# Side-chain swaps in a minibinder for a bacterial BMC domain-containing protein

Target, a BMC domain-containing protein: MAAERSIGLIETRGIVALTAGIEAMVKTADVQCTAVQRVSSGFYAAAVEGSVASVRQALESGTQAVRQYGELRSAQMYPRPHDVSLGVLDNGTRETLAGGSRDRASGTRKGS

Starting minibinder, 67 residues: MTKEEAVEIFKKNFSEFFKEAKKNPLMDFFGFPDIEDWSEVTDEELAEFFYELASEEDIKQLEKLSQ

Here is the predicted structure of the unmutated complex.
């Protein structure tokens, strides 16, 4: 499969930073936001799809925007999306949604 | 800040995000009901949902946007 369907992921602290990141990505590059997830209290992740070049451009613009309004926790590109599932967002970023219900900071209660 | 002020800031600064969200049922992430036609959901309704998710820190960041 051609790399036209690459995936870019960002993880942010704060919903405003997430929204600003997505805004910048879709505004500056030909990408579509395909997933948004709350990872844990105050942390969010978003996925965009497009060509490799578009996703790269989007991540560059999106990470700049995220840093203006919160914390950029990570940004990654996956040029081979058949290996990308919701589990890739589980690089410690998706545990709340993957667990079904949101326990009150079960992982963060211990100060991790 | 008031809910109306926050909604205005979201709409002013993130209009492309809201347009993208309406084309794509991304709002399932927030537990929104299954809506058949997201194009009929107003930007105000979407911004209200995001305001409900915003923390106190998020509100501070919105205030920075408004200047």
């Amino acid at each position: 499969m051609a790399a036209e369907r690459s995936i870019g992921l960002i993880e942010t602290r704060g919903i405003v930073a997430l929204t600003a990141g997505i805004e910048a990505m879709v505004k500056t590059a030909d990408v579509q936001c395909t997933a948004v997830q709350r990872v844990s209290s105050g942390f969010y992740a978003a996925a965009v799809e497009g060509s490799v070049a578009s996703v790269r451009q989007a991540l560059e613009s999106g990470t700049q925007a995220v840093r203006q309004y919160g914390e950029l926790r990570s940004a990654q590109m996956y040029p081979r999306p058949h290996d990308v599932s919701l589990g890739v967002l589980d690089n410690g970023t998706r545990e709340t949604l993957a667990g079904g219900s949101r326990d009150r900071a079960s992982g963060t209660r211990k100060g991790s | 800040m008031t809910k109306e002020e926050a909604v205005e800031i979201f709409k002013k600064n993130f209009s492309e995000f809201f347009k993208e969200a309406k084309k794509n049922p991304l709002m399932d992430f927030f537990g929104f009901p299954d809506i058949e036609d997201w194009s009929e959901v107003t930007d105000e309704e979407l911004a209200e949902f995001f305001y409900e998710l915003a923390s106190e820190e998020d509100i501070k960041q919105l205030e920075k946007l408004s200047q």

The target site combined a helix, running from nonpolar I15 and V16 to charged E23 and K27, with a strand spanning Q32 to R38. Binder F10, F14 and F17 lay against the helix, while binder E20, N24, L26 and F29 met the strand. Binder D58 hydrogen-bonded to the backbone at the start of the target helix.

All structures and changes in binding described here were computed, and none was measured. Each variant was made from, and compared with, the best design so far.

## S15P+E16H+S55D+L62Y

This variant was predicted to bind better and was carried forward. Binder H16 kept the glutamate's contacts with target E23 and K27 and added a hydrogen bond to E23, plausibly also relieving repulsion between acids. Binder D55 came just within reach of target R13, while P15 and Y62 kept their predecessors' partners. The pose also shifted, and no single swap could be credited.

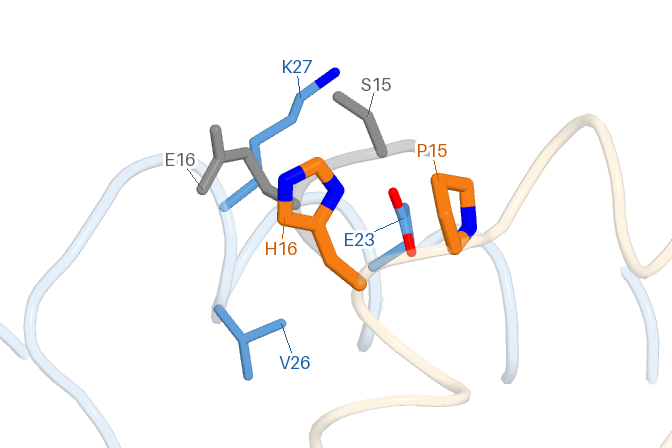
E16H and S15P near target E23, V26 and K27, with old side chains gray, new ones orange and target residues blue. Dashes in these pictures mark polar contacts in a single prediction; the discussion ignores those that don't recur across predictions.

## L53A+Q61E+Y62R

Together, these swaps gave a design predicted to bind far worse. Binder L53 had rested on target R38 and Y44, and Q61 and Y62 on target V16. Trimming the leucine and placing charges beside a valine may have spoiled that packing, but the variant could not be placed reliably.

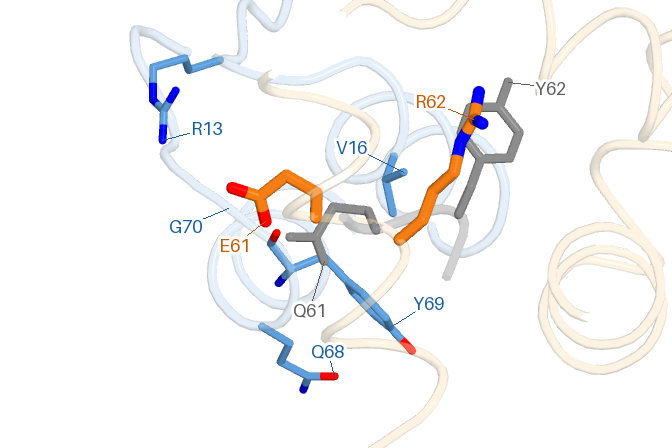
Q61E and Y62R with target R13, V16, Q68, Y69 and G70.

## D37N

With D37N alone, the binder was predicted to bind better, and it became the best design so far. Neither side chain had a steady partner on the target. However, the pose shifted, binder D28 formed backbone hydrogen bonds with target T34 and V36, and binder F30 met target A35. Removing the charge may have indirectly favored pairing between binder and target strands.

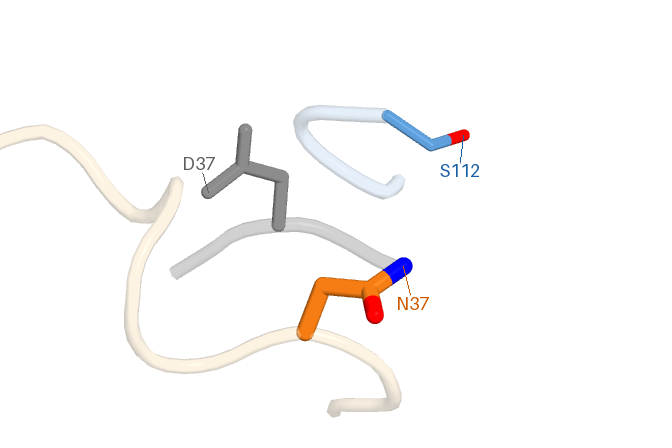
D37N with target S112.

## P15Q+H16R+G31Y+F32W

The variant was predicted to bind much worse, and its position on the target was uncertain. Binder H16 had bonded to target E23, and binder F32 had nestled against target V36, Q37, R38 and Y44. Added bulk at binder positions 31 and 32 might have crowded the strand, though the other swaps could also be responsible.

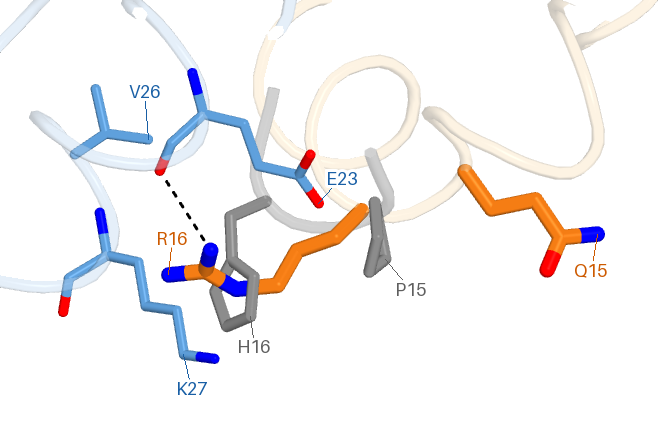
H16R and P15Q beside target E23, V26 and K27.

## N24E+A54L+K64R

Predicted binding was far worse with these swaps. Binder N24 had hydrogen-bonded to the backbone of target C33, whereas glutamate, whose charged side chain cannot donate such a bond, made no lasting contact. Binder L54 only grazed target I15 and V16, and R64 found no steady partner. Elsewhere, binder F10 left target T19, and binder D55 lost a salt bridge to target R13.

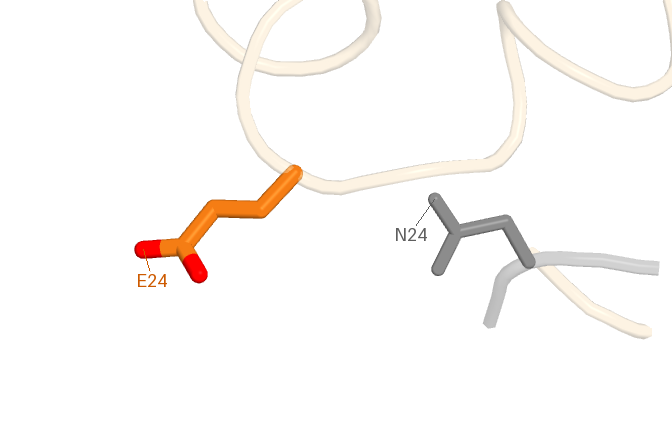
N24E, with the old binder superimposed on the new pose.

## A21N+Y62L+K64R

This combination was predicted to bind better and became the best design so far. Binder position 62 returned to leucine, which lay against target V16 as tyrosine had. Neither N21 nor R64 engaged the target steadily. Binder F10 lost target V16, and the D55 salt bridge disappeared, so the contacts did not explain the gain.

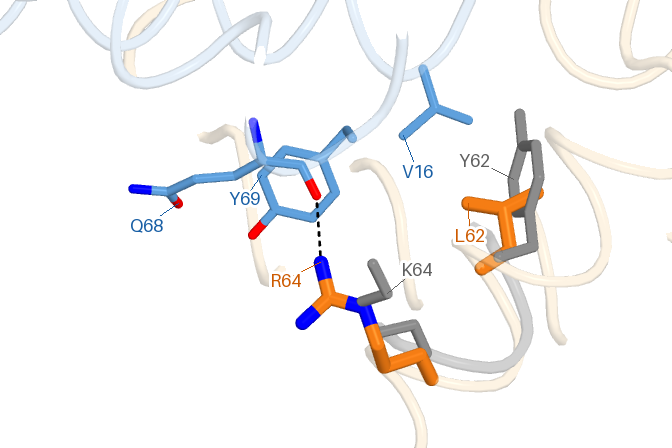
Y62L and K64R near target V16, Q68 and Y69.

## E20Y

The E20Y variant was predicted to bind worse. Like glutamate, tyrosine touched target V26, Q32 and C33 and hydrogen-bonded to the C33 backbone. The unchanged contacts left the decline unexplained.

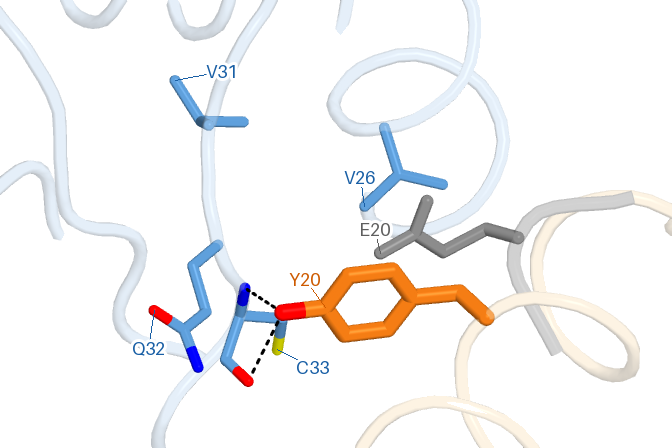
E20Y with target V26, V31, Q32 and C33.

## F17N

This single swap left the binder predicted to bind far worse. Asparagine kept the ring's contacts with target T19 and I22 and even added hydrogen bonds to T19 and E23. Yet the pose moved, and binder E20 came away from target V26 and C33. The new polar bonds apparently could not replace a large nonpolar surface against the helix.

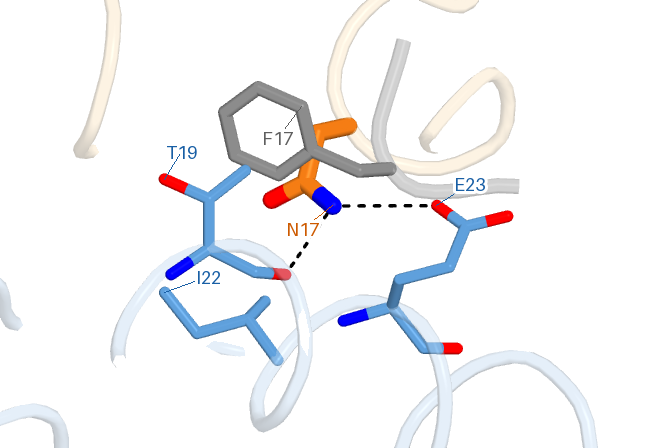
F17N against target T19, I22 and E23.

## H16T+M27G+F50I+Q61E

The resulting design was predicted to bind much worse. Binder T16 preserved the hydrogen bonds to target E23, and binder I50 still met target I15. However, G27 lost methionine's contact with target C33, E61 lost glutamine's with target V16, and binder F32 left target R38. Thinner packing across the site was a plausible cause.

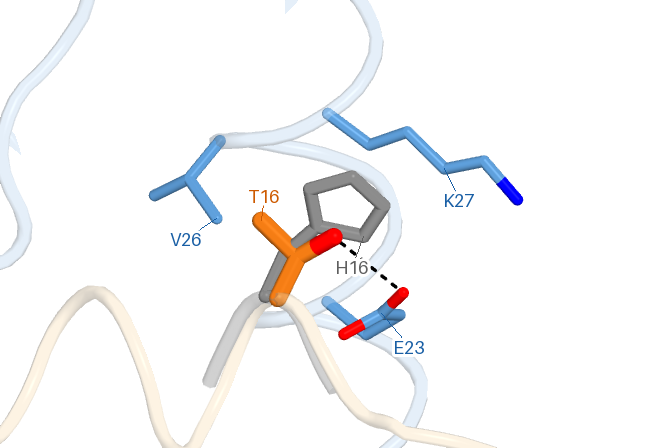
H16T near target E23, V26 and K27, with the old binder overlaid on the new pose.

## M27R+P33S+R64K

These swaps also gave far worse predicted binding. Binder R27 did not keep methionine's contact with target C33, and in the shifted pose binder E20 lost both its packing and its hydrogen bond there. Binder positions 33 and 64 had no steady contacts before or after, which made M27R a suspect without isolating it.

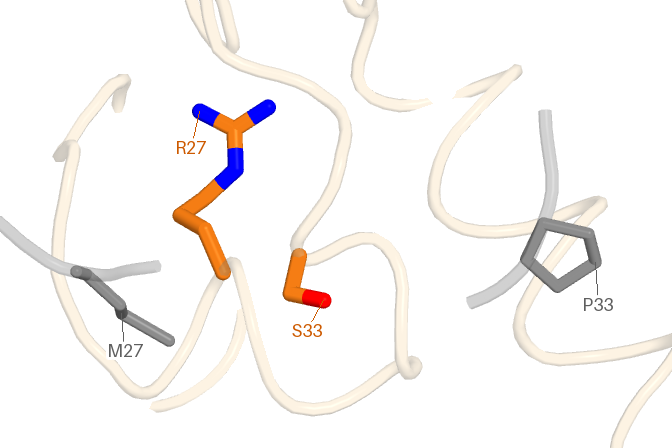
M27R and P33S, with the old binder superimposed on the new pose.

## L26M+D58S+Q61E

This variant was predicted to bind far worse. Binder M26 gained contact with target V36, but S58 lost aspartate's hydrogen bonds to the backbone of target I15 and V16. A carboxylate suits the exposed amide groups at the start of a helix, and the shorter, neutral serine probably served them poorly. The pose also shifted, binder E61 lost target V16, and binder E20 left target V26 and C33.

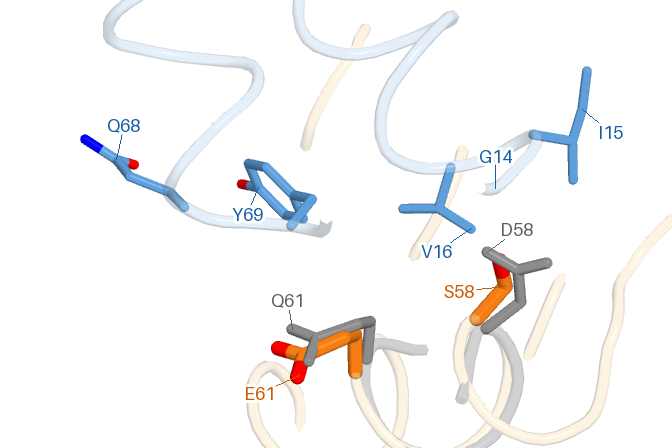
D58S and Q61E with target G14, I15, V16, Q68 and Y69.

## M27F

With M27F, the binder was predicted to bind worse. The ring settled on target T34 and V36 instead of C33, and binder E20 lost its hold on C33 too. Flexible methionine seemed to fit here in a way that hydrophobicity alone did not reproduce.

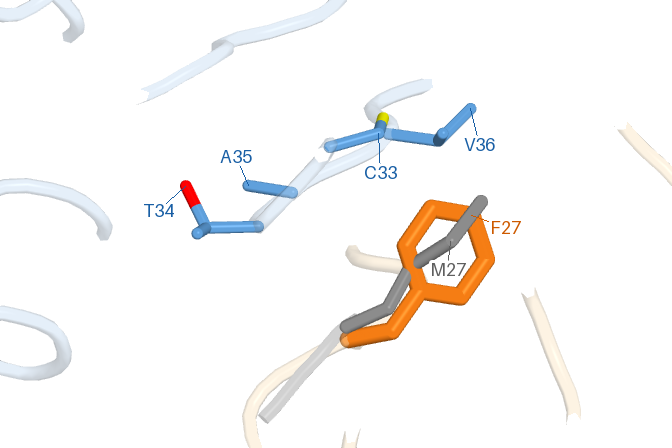
M27F beside target C33, T34, A35 and V36, with the old binder overlaid on the new pose.

## F32K

Predicted binding was worse after F32K. Phenylalanine had covered target V36, Q37, R38 and Y44, whereas lysine made no stable contact, perhaps because its charge was unwelcome beside R38. Binder L53 gained target Y44 and binder D55 regained its salt bridge, but these did not make up the loss.

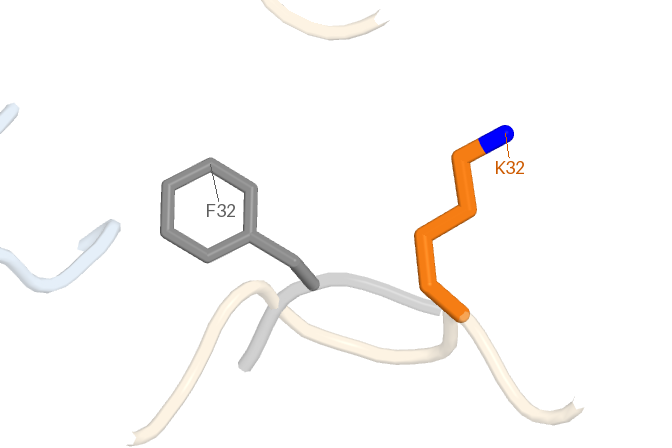
F32K, with the old binder superimposed on the new pose.

## F14H+H16K+F29W+D58Q

The variant was predicted to bind much worse, and no dependable arrangement of the complex emerged. Binder F14 had covered target V16, T19, A20 and E23, while D58 had capped the same helix. A more polar ring and a lost carboxylate may both have hurt, though their effects could not be separated from those of H16K and F29W.

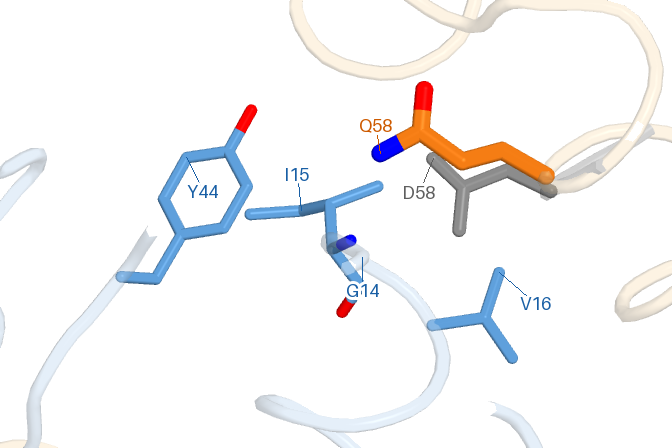
D58Q near target G14, I15, V16 and Y44, with the variant placed on the earlier design's pose.

## F14Y+D58A+L65Y

This design, too, was predicted to bind far worse. Alanine could not supply the side-chain hydrogen bonds of binder D58, Y14 added a hydroxyl where phenylalanine had met the target helix, and Y65 enlarged a residue that had touched target Y69. Without a trustworthy pose, these remained only possible causes.

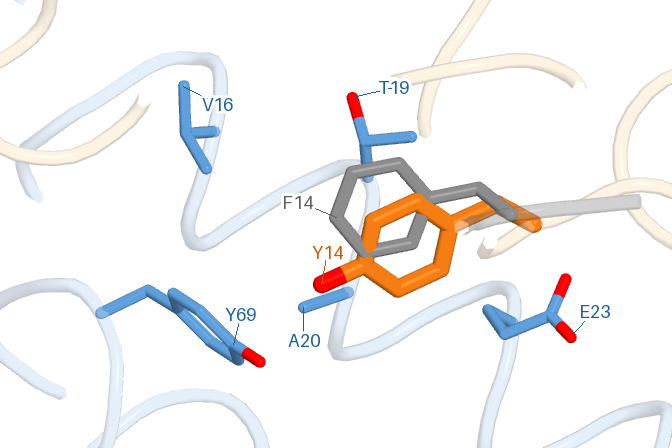
F14Y near target V16, T19, A20, E23 and Y69, with the variant overlaid on the earlier design's pose.

## F14V+N24R+F50I+A54F

With these swaps the binder was predicted to bind far worse, and its placement was unresolved. Binder F14 and F50, both against the target helix, shrank, while A54 grew beside target I15. N24R replaced a hydrogen-bonding partner of target C33. Lost packing, crowding or a missing bond could each have contributed.

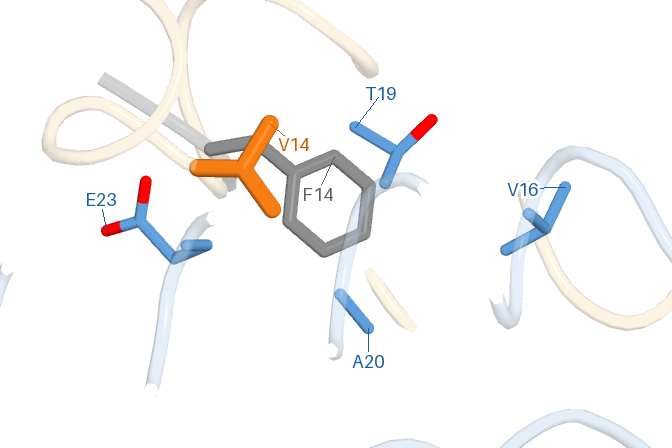
F14V near target V16, T19, A20 and E23, with the variant placed on the earlier design's pose.

## The final design: S15P+E16H+A21N+D37N+S55D+K64R

Best design overall: MTKEEAVEIFKKNFPHFFKENKKNPLMDFFGFPDIENWSEVTDEELAEFFYELADEEDIKQLERLSQ

This design arose from S15P+E16H+S55D+L62Y, then D37N, then A21N+Y62L+K64R, which restored L62. It was predicted to bind far better than the starting design, and its interface was modelled with confidence.

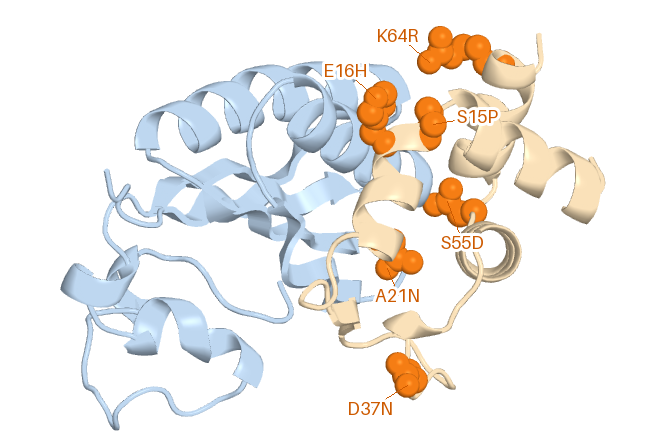
The final complex, with the target pale blue, the binder pale orange and side chains that differ from the start as orange spheres.

## What this target wants from a binder

Along the target helix, the predictions favored nonpolar packing with polar bonds at either end. Phenylalanine at binder position 17, against target T19 and I22, had the clearest support. Binder F14 and F50 extended that packing, H16 bonded to target E23, D58 capped the helix, and neutral Q61 met target V16 and Y69. These positions were changed only in combination, so their individual worth was less certain.

Along the target strand, the predictions favored backbone pairing through binder residues 28 to 30, seemingly helped from a distance by neutral N37. They also favored binder F32 against target V36 to R38 and Y44, and the grouping of binder E20, N24 and flexible M27 around target C33.

The predictions argued against trading binder F17 or F32 for polar or charged side chains, and against aromatic rings at positions 20 and 27. Every variant that replaced binder F14 or D58, or pulled binder E20 away from target C33, was predicted to bind worse.